Q: The target is a Pseudomonadota (S)-ureidoglycine aminohydrolase cupin domain-containing protein: MTIRVFQAVTQQQLTDLKIPETTAFLDDLGSSGNPQAPIAAGLFRMGQGEAMPYTYEFDEFKLVLEGEMTVTEEAGTVHELKAGDLIQFSAGAKVKFSSRSSGLAFYVAQR

The starting minibinder is: RIYSYSEILELARRDPALRRLIRETMAEFAARLGLDIDDPGGQERLRRNFSGFSVFPRAWYFAQRYLEQ

The predicted pose of the binder on its target:
């Protein structure tokens, strides 16, 4: 199969990460399946709550599709993102994700 | 301090309680995917799938709390 269509993905219910005091949901939608140069794409949704820590051991681009997301670097730098904003993470990045209201992002990662 | 997943896996090699915690917080998805944190192949699959499996960020959260105690 060389072409796949994923219909209406922004309306898909995502899996609750079940992290205490955090409102975060995430699912991969699909992957390339190529072990030499794998890529995976998916959706990440946050609501209000405690920030979710996350570390990158791969490269990723994340595009905010709806709402707002805050990315806070381990050193304290804060990036406020809104719909239409794209952020790139490189392997080694250590961050916390949060939202002041809610947000939905699409990502593609080399994994 | 935020630990990377590789750092947590390295620490878990020497800490059976941390290893059990990671396994338990991932249990449902780890079983379906055939993942074993004690196996180098399982560790590589976990590294490759950090954001793709809903249980893996959960395991990080609990491991972070454990290491901060």
């Amino acid at each position: 199969m060389t072409i796949r269509v994923f219909q209406a993905v922004t309306q898909q219910q995502l899996t609750d990460l079940k992290i205490p005091e955090t409102t975060a949901f995430l699912d991969d939608l699909g992957s390339s399946g190529n072990p030499q140069a794998p890529i995976a794409a998916g959706l990440f949704r946050m609501g209000q709550g405690e920030a979710m820590p996350y570390t990158y051991e791969f490269d990723e681009f994340k595009l905010v599709l709806e709402g707002e997301m805050t990315v806070t670097e381990e050193a304290g730098t804060v990036h406020e993102l809104k719909a239409g904003d794209l952020i790139q993470f490189s392997a080694g990045a250590k961050v916390k994700f949060s939202s002041r209201s809610s947000g939905l992002a699409f990502y593609v990662a080399q994994r | 301090r935020i630990y990377s997943y590789s750092e947590i896996l390295e620490l878990a090699r020497r800490d059976p309680a941390l290893r059990r915690l990671i396994r338990e917080t991932m249990a449902e998805f780890a079983a379906r995917l055939g993942l074993d944190i004690d196996d180098p192949g399982g560790q590589e699959r976990l590294r490759r799938n950090f954001s793709g499996f809903s249980v893996f960020p959960r395991a990080w959260y609990f491991a972070q709390r454990y290491l901060e105690q």

A: Every structure and outcome here is a computed prediction, not a measurement.

Q: Is the binder mutant Y5F+S54A affinity-enhancing, affinity-reducing or neutral?

A: Neutral, as predicted, so the starting design stays the parent. Binder Tyr5 makes a backbone hydrogen bond to target Thr55, and binder Ser54 grazes target Leu17 and Leu26. The mutant cannot be placed reliably, so its contacts are unknown.

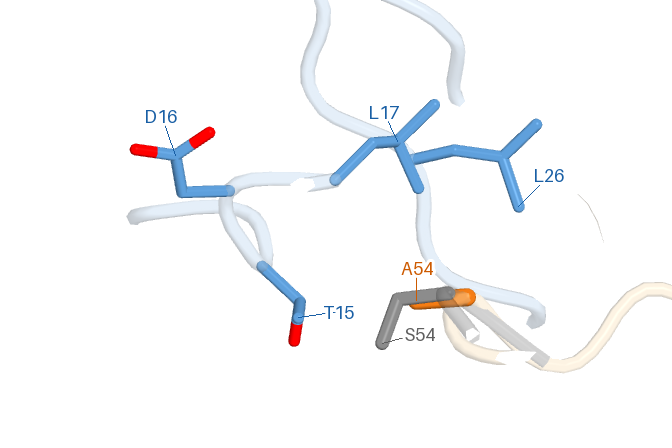
S54A near target Leu17 and Leu26, with the old side chain gray, the new one orange and target residues blue. Throughout, dashed lines are the polar contacts of just the one model drawn; a bond that most other predictions lack is treated as absent in the text.

Q: How would you categorise F50R+S51F?

A: Affinity-enhancing in the prediction, and it becomes the parent. Binder loop residue Arg50 rests against target Arg111, which phenylalanine only brushed. In binder helix 4, Phe51 gives up serine's backbone hydrogen bond to target Tyr54 and finds no steady partner. These contacts do not readily explain the gain.

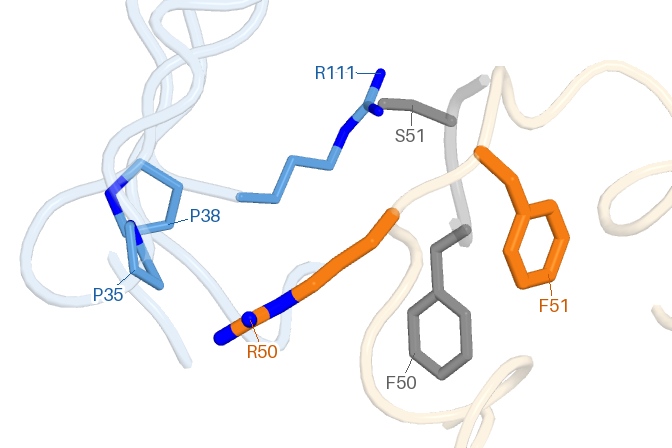
F50R+S51F near target Pro35, Pro38 and Arg111, with the old binder laid onto the new pose.

Q: Does S54N+F62V gain or lose affinity compared with the parent?

A: It loses predicted affinity. In the parent's helix 4, Ser54 grazes target Leu26 and Phe62 lies against target Pro20. Valine may cover that proline less well, but the pose is uncertain and either substitution could be responsible.

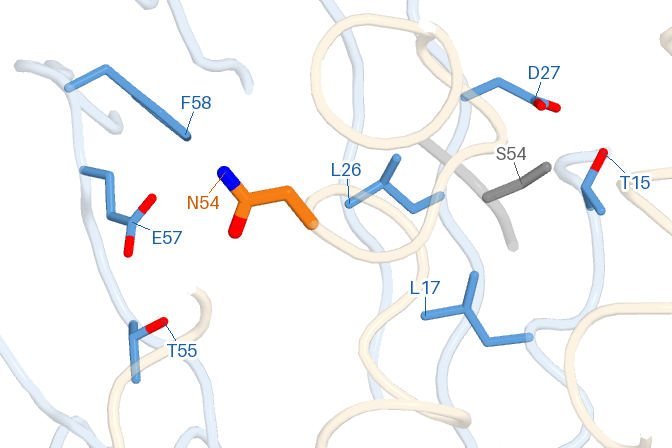
S54N near target Leu17, Leu26 and Asp27, with the mutant laid onto the parent's pose.

Q: Would I2L+F62R be expected to raise or lower binding?

A: Lower it, most likely by a lot. Binder loop residue Ile2 nestles against target Thr55, Glu74, Lys94, Val95 and Lys96. No dependable pose emerges, though a charged binder Arg62 plausibly suits target Pro20 less than an aromatic ring does.

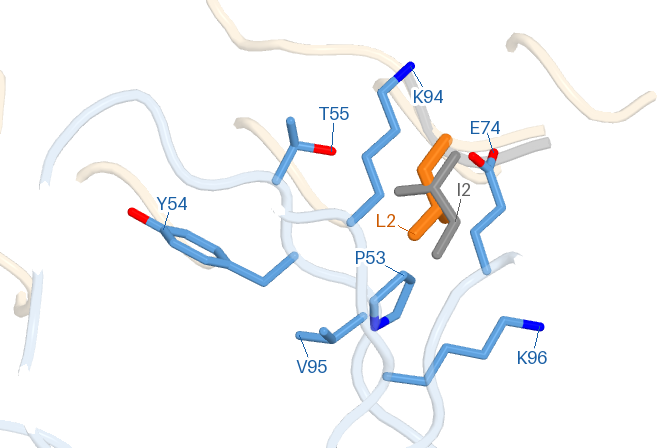
I2L near target Glu74, Lys94, Val95 and Lys96.

Q: Tell me whether I2K+G52R affects binding.

A: It seems to: predicted binding weakens sharply. Binder Lys2 would bring positive charge toward target Lys94 and Lys96, while binder Arg52 adds bulk where glycine has no steady contact. Repulsion or crowding is possible, but the mutant's placement is unresolved.

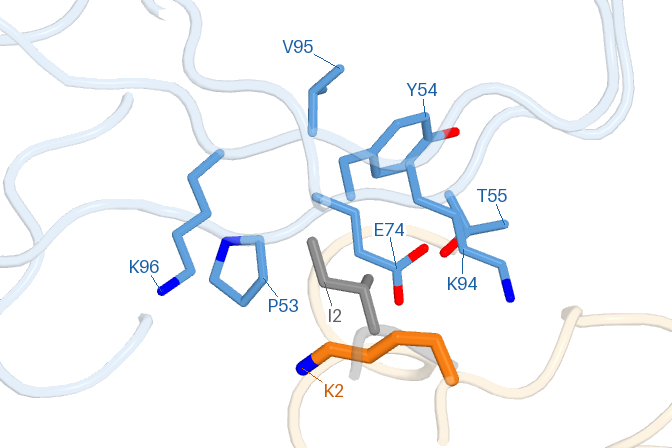
I2K near target Glu74, Lys94 and Lys96.

Q: How would you classify N49R+R58Q?

A: Affinity-reducing, by prediction. Binder loop residue Asn49 only skims target Arg111, whereas binder Arg58 leans on target Lys18 and hydrogen-bonds to its backbone. The shorter glutamine might miss that bond, though there is no reliable pose to check.

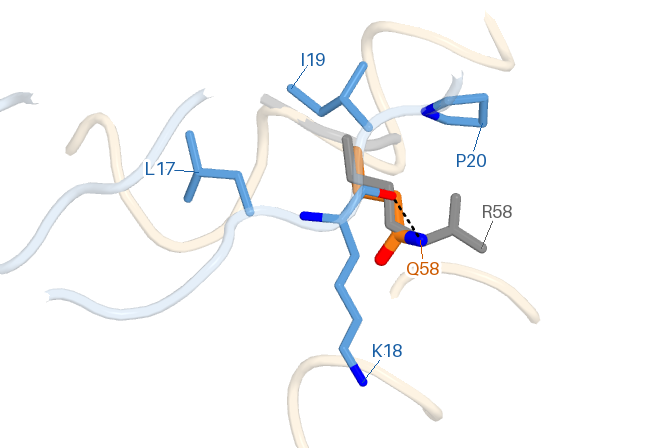
R58Q near target Leu17, Lys18 and Ile19.

Q: Categorise I2L+F53H+P57V.

A: Strongly affinity-enhancing in the prediction, making it the new parent. Binder His53 settles against target Leu26 and Arg111 and hydrogen-bonds to the latter, where phenylalanine made only glancing contacts. Binder Val57 meets target Leu26 and Tyr54, whereas proline met Leu17. Binder Leu2 keeps the backbone bonds to target Glu74 and Lys94. A better-seated helix 4 may outweigh lost contacts with target Lys18, but no substitution earns the credit alone.

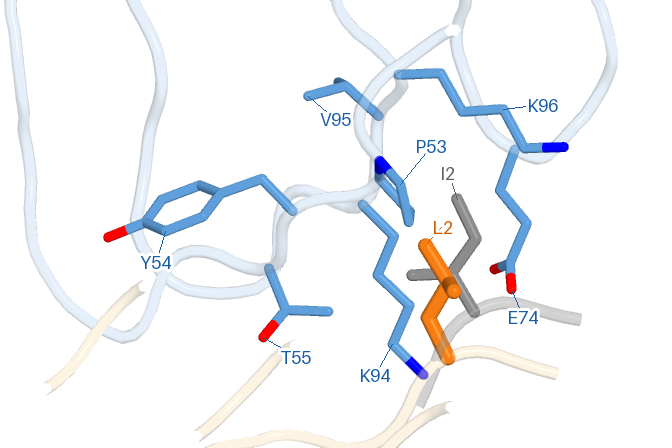
I2L near target Pro53, Thr55, Glu74 and Lys94.

Q: Does L2I+R50P gain or lose affinity?

A: Neither; predicted affinity is about the same, and the parent stays. Binder Ile2 trades packing against target Thr55 for Glu74 and Val95, while binder Pro50 forfeits the salt bridge that arginine now makes with target Asp27. The effects may be small, or may cancel.

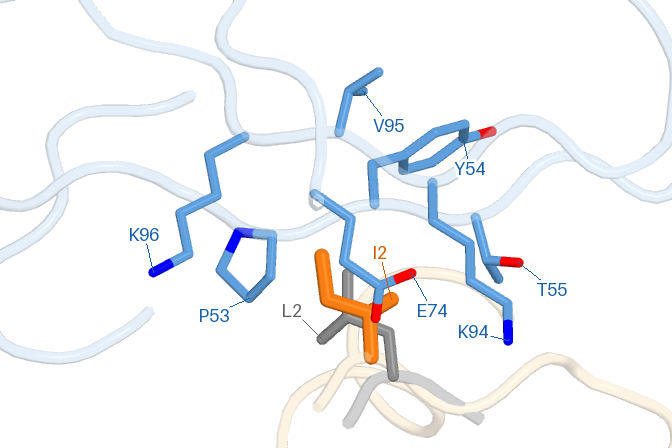
L2I near target Pro53, Glu74, Lys94 and Val95.

Q: Relative to the parent, would S6M+R58Y raise or lower binding?

A: Lower it greatly, the prediction says. In binder helix 1, Met6 touches target Glu57 but loses serine's hydrogen bonds to it. Binder Tyr58 rests on target Lys18 without arginine's bond to the Leu17 backbone. Packing seems a poor replacement for these polar links.

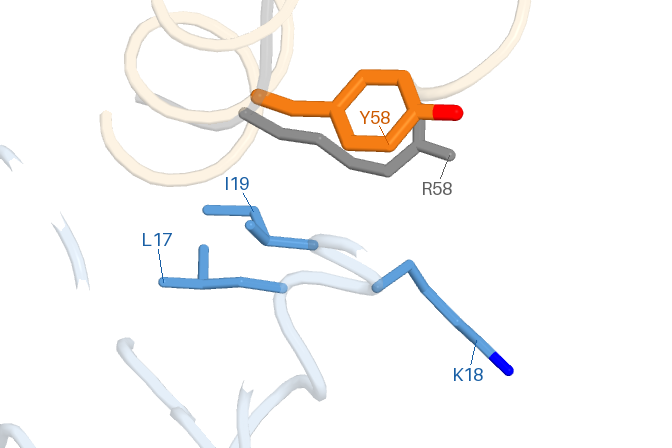
R58Y near target Leu17, Lys18 and Ile19.

Q: Does L2A+Y3K affect binding?

A: It appears to: computed binding weakens. Binder Ala2 keeps a backbone bond to target Lys94 but loses the one to Glu74, along with leucine's packing. Binder Lys3 loses the backbone bond to target Thr55. Alanine may be too small to anchor this loop.

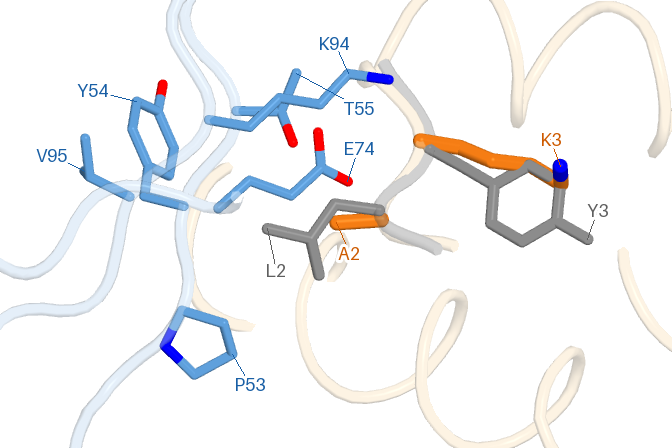
L2A+Y3K near target Thr55, Glu74 and Lys94.

Q: Classify the L2I+S54A+W60D mutant.

A: Affinity-reducing, as modelled. Binder Ile2 packs broadly, but Ala54 lacks serine's hydroxyl and its bond to the target Leu26 backbone. Binder Asp60 hardly reaches the strand that tryptophan covered at target Pro53, Tyr54 and Thr55. Either loss in helix 4 could account for the decline.

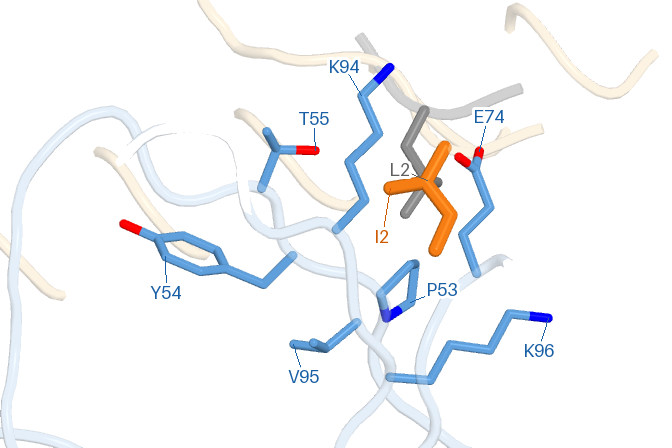
L2I near target Pro53, Tyr54, Glu74 and Lys94.

Q: Which category fits L2V+Y61V?

A: Affinity-enhancing, by prediction, and both substitutions carry forward. Binder Val2 retains the backbone bonds to target Glu74 and Lys94. In helix 4, binder Val61 keeps tyrosine's contacts with target Ile19 and Pro53 and adds Met52, suggesting that a compact side chain fits this nonpolar patch. Binder Glu7 also gains a salt bridge to target Lys94.

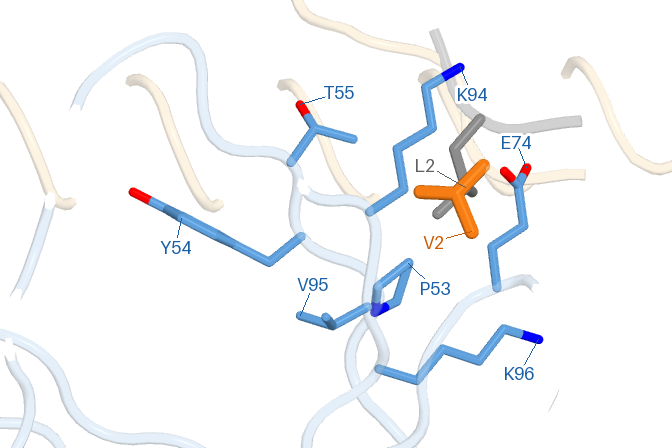
L2V near target Thr55, Glu74 and Lys94.

Q: Explain whether V2I+Y5P gains or loses affinity.

A: It gains predicted affinity and becomes the parent. Binder Ile2 leaves target Thr55 and spreads across Glu74, Lys94, Val95 and Lys96. Binder Pro5 sits against target Glu57 in place of a backbone bond. Fuller packing could help, as could proline stiffening the start of helix 1.

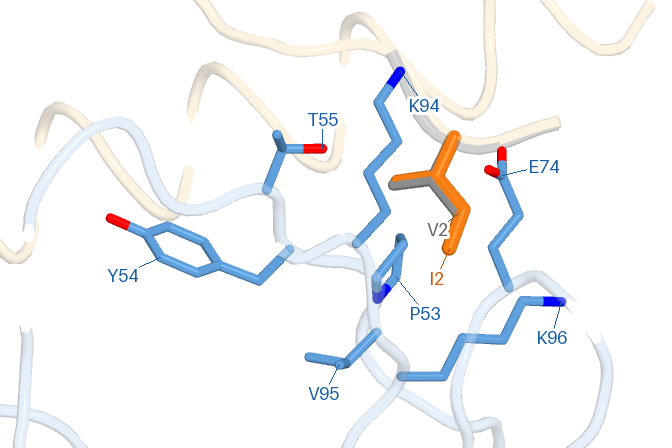
V2I near target Glu74, Lys94, Val95 and Lys96.

Q: Would you expect S54A+R58Y to raise or lower binding?

A: Lower it, according to the prediction. Binder Ala54 loses the hydrogen bond to the target Leu26 backbone. Binder Tyr58 contacts target Leu17 and Ile19 but drops arginine's bonds to the Leu17 and Lys18 backbone. These backbone groups apparently favor well-placed polar partners.

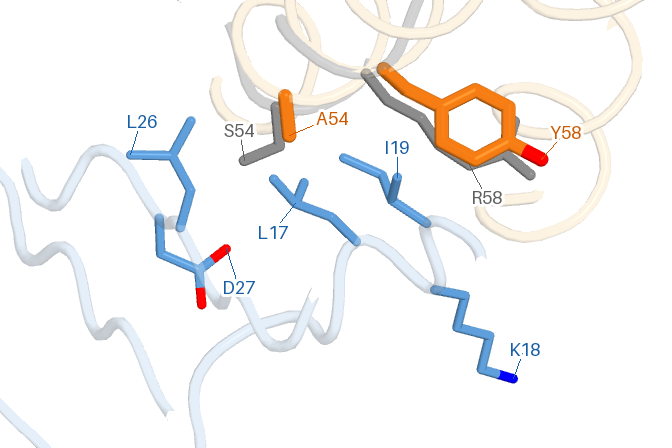
S54A+R58Y near target Leu17, Lys18, Ile19 and Leu26.

Q: Tell me whether R50K+H53F affects binding.

A: It doesn't appear to in the prediction, so the parent stays. Binder position 50 only skims the target with either residue. Binder Phe53 loses the hydrogen bond to target Arg111 but still touches it and Leu26, and adds target Phe58. Extra packing may compensate for the bond.

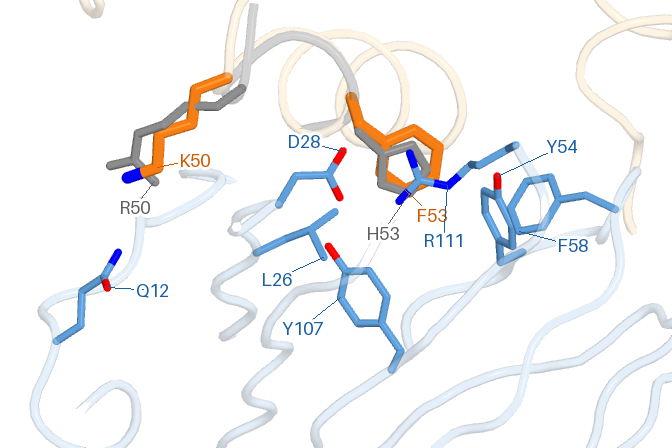
R50K+H53F near target Gln12, Leu26, Asp28, Phe58 and Arg111.

Q: How would you classify F29M+V61F?

A: Affinity-reducing, as computed. In binder helix 2, Met29 keeps target Leu17 but loses phenylalanine's contacts with Thr15 and Lys18. Binder Phe61 loses target Met52, which tyrosine also missed. A ring may suit position 29 better than position 61, though the effects are not separated.

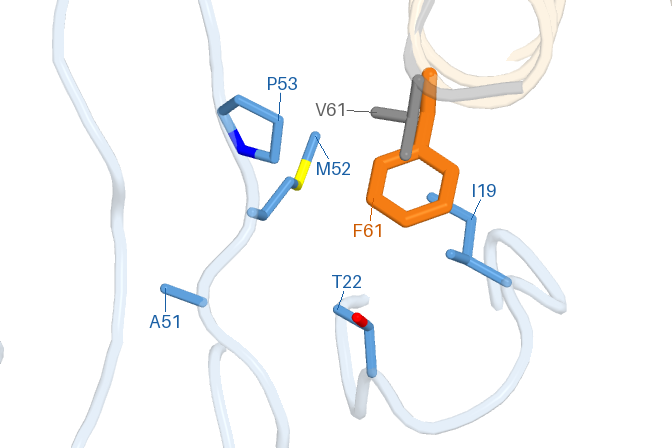
V61F near target Ile19, Met52 and Pro53.

Q: Does S54Q+R58K gain or lose affinity?

A: It loses a great deal of predicted affinity. Binder Gln54 keeps the bond to target Leu26 and adds one to Asp27, but binder Lys58 holds the target backbone only at Leu17, releasing Lys18. Binder Phe29 also parts from target Thr15 and Leu17, and binder Ser4 loses its bond to target Glu57. The substitutions may disturb the wider fit.

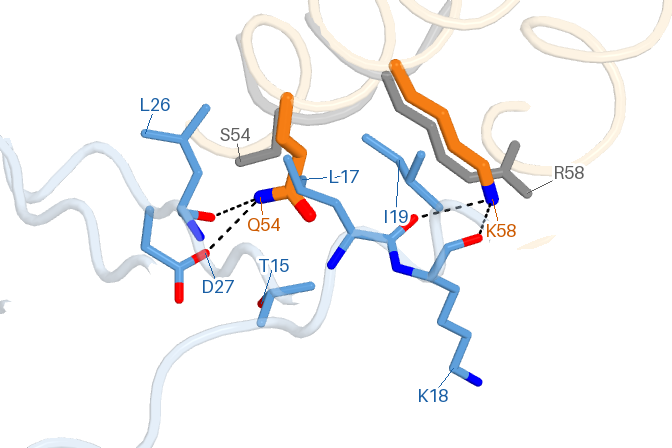
S54Q+R58K near target Thr15, Leu17, Lys18, Leu26 and Asp27.

Q: Which design is best overall?

A: The parent established by V2I+Y5P, which differs from the start by Y5P+F50R+S51F+F53H+P57V+Y61V. It is predicted to bind far better than the start, with a confidently modelled interface: RIYSPSEILELARRDPALRRLIRETMAEFAARLGLDIDDPGGQERLRRNRFGHSVFVRAWVFAQRYLEQ

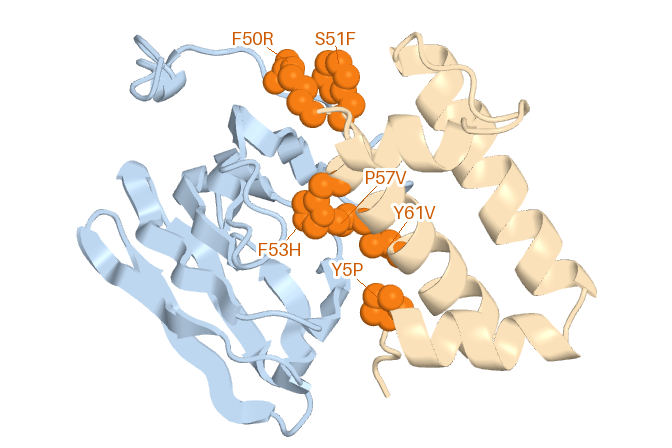
The final complex, with the target pale blue, the binder pale orange and side chains that differ from the start as orange spheres.

Q: What does this target want from a binder?

A: At the binder's N-terminal end, the predictions favor a branched hydrophobic residue at position 2, such as isoleucine, with backbone bonds to target Glu74 and Lys94. Small polar Ser4 and Ser6, flanking Pro5, hydrogen-bond to target Glu57, and binder Glu7 pairs with target Lys94.

Along binder helix 4, they favor compact valines at 57 and 61 against the patch formed by target Ile19, Leu26, Met52, Pro53 and Tyr54. Binder Ser54 and Arg58 supply hydrogen bonds to the target backbone. Rings suit binder position 53, by target Leu26 and Arg111, position 62, by target Pro20, and position 29 in helix 2, by target Leu17. Binder position 50 appears tolerant.

The predictions disfavor mutants with lysine or alanine at 2, methionine at 6 or 29, aspartate at 60, a ring at 61, or replacements for Arg58, Phe62 and, usually, Ser54. Because the substitutions come in combinations, each single-position preference remains an inference.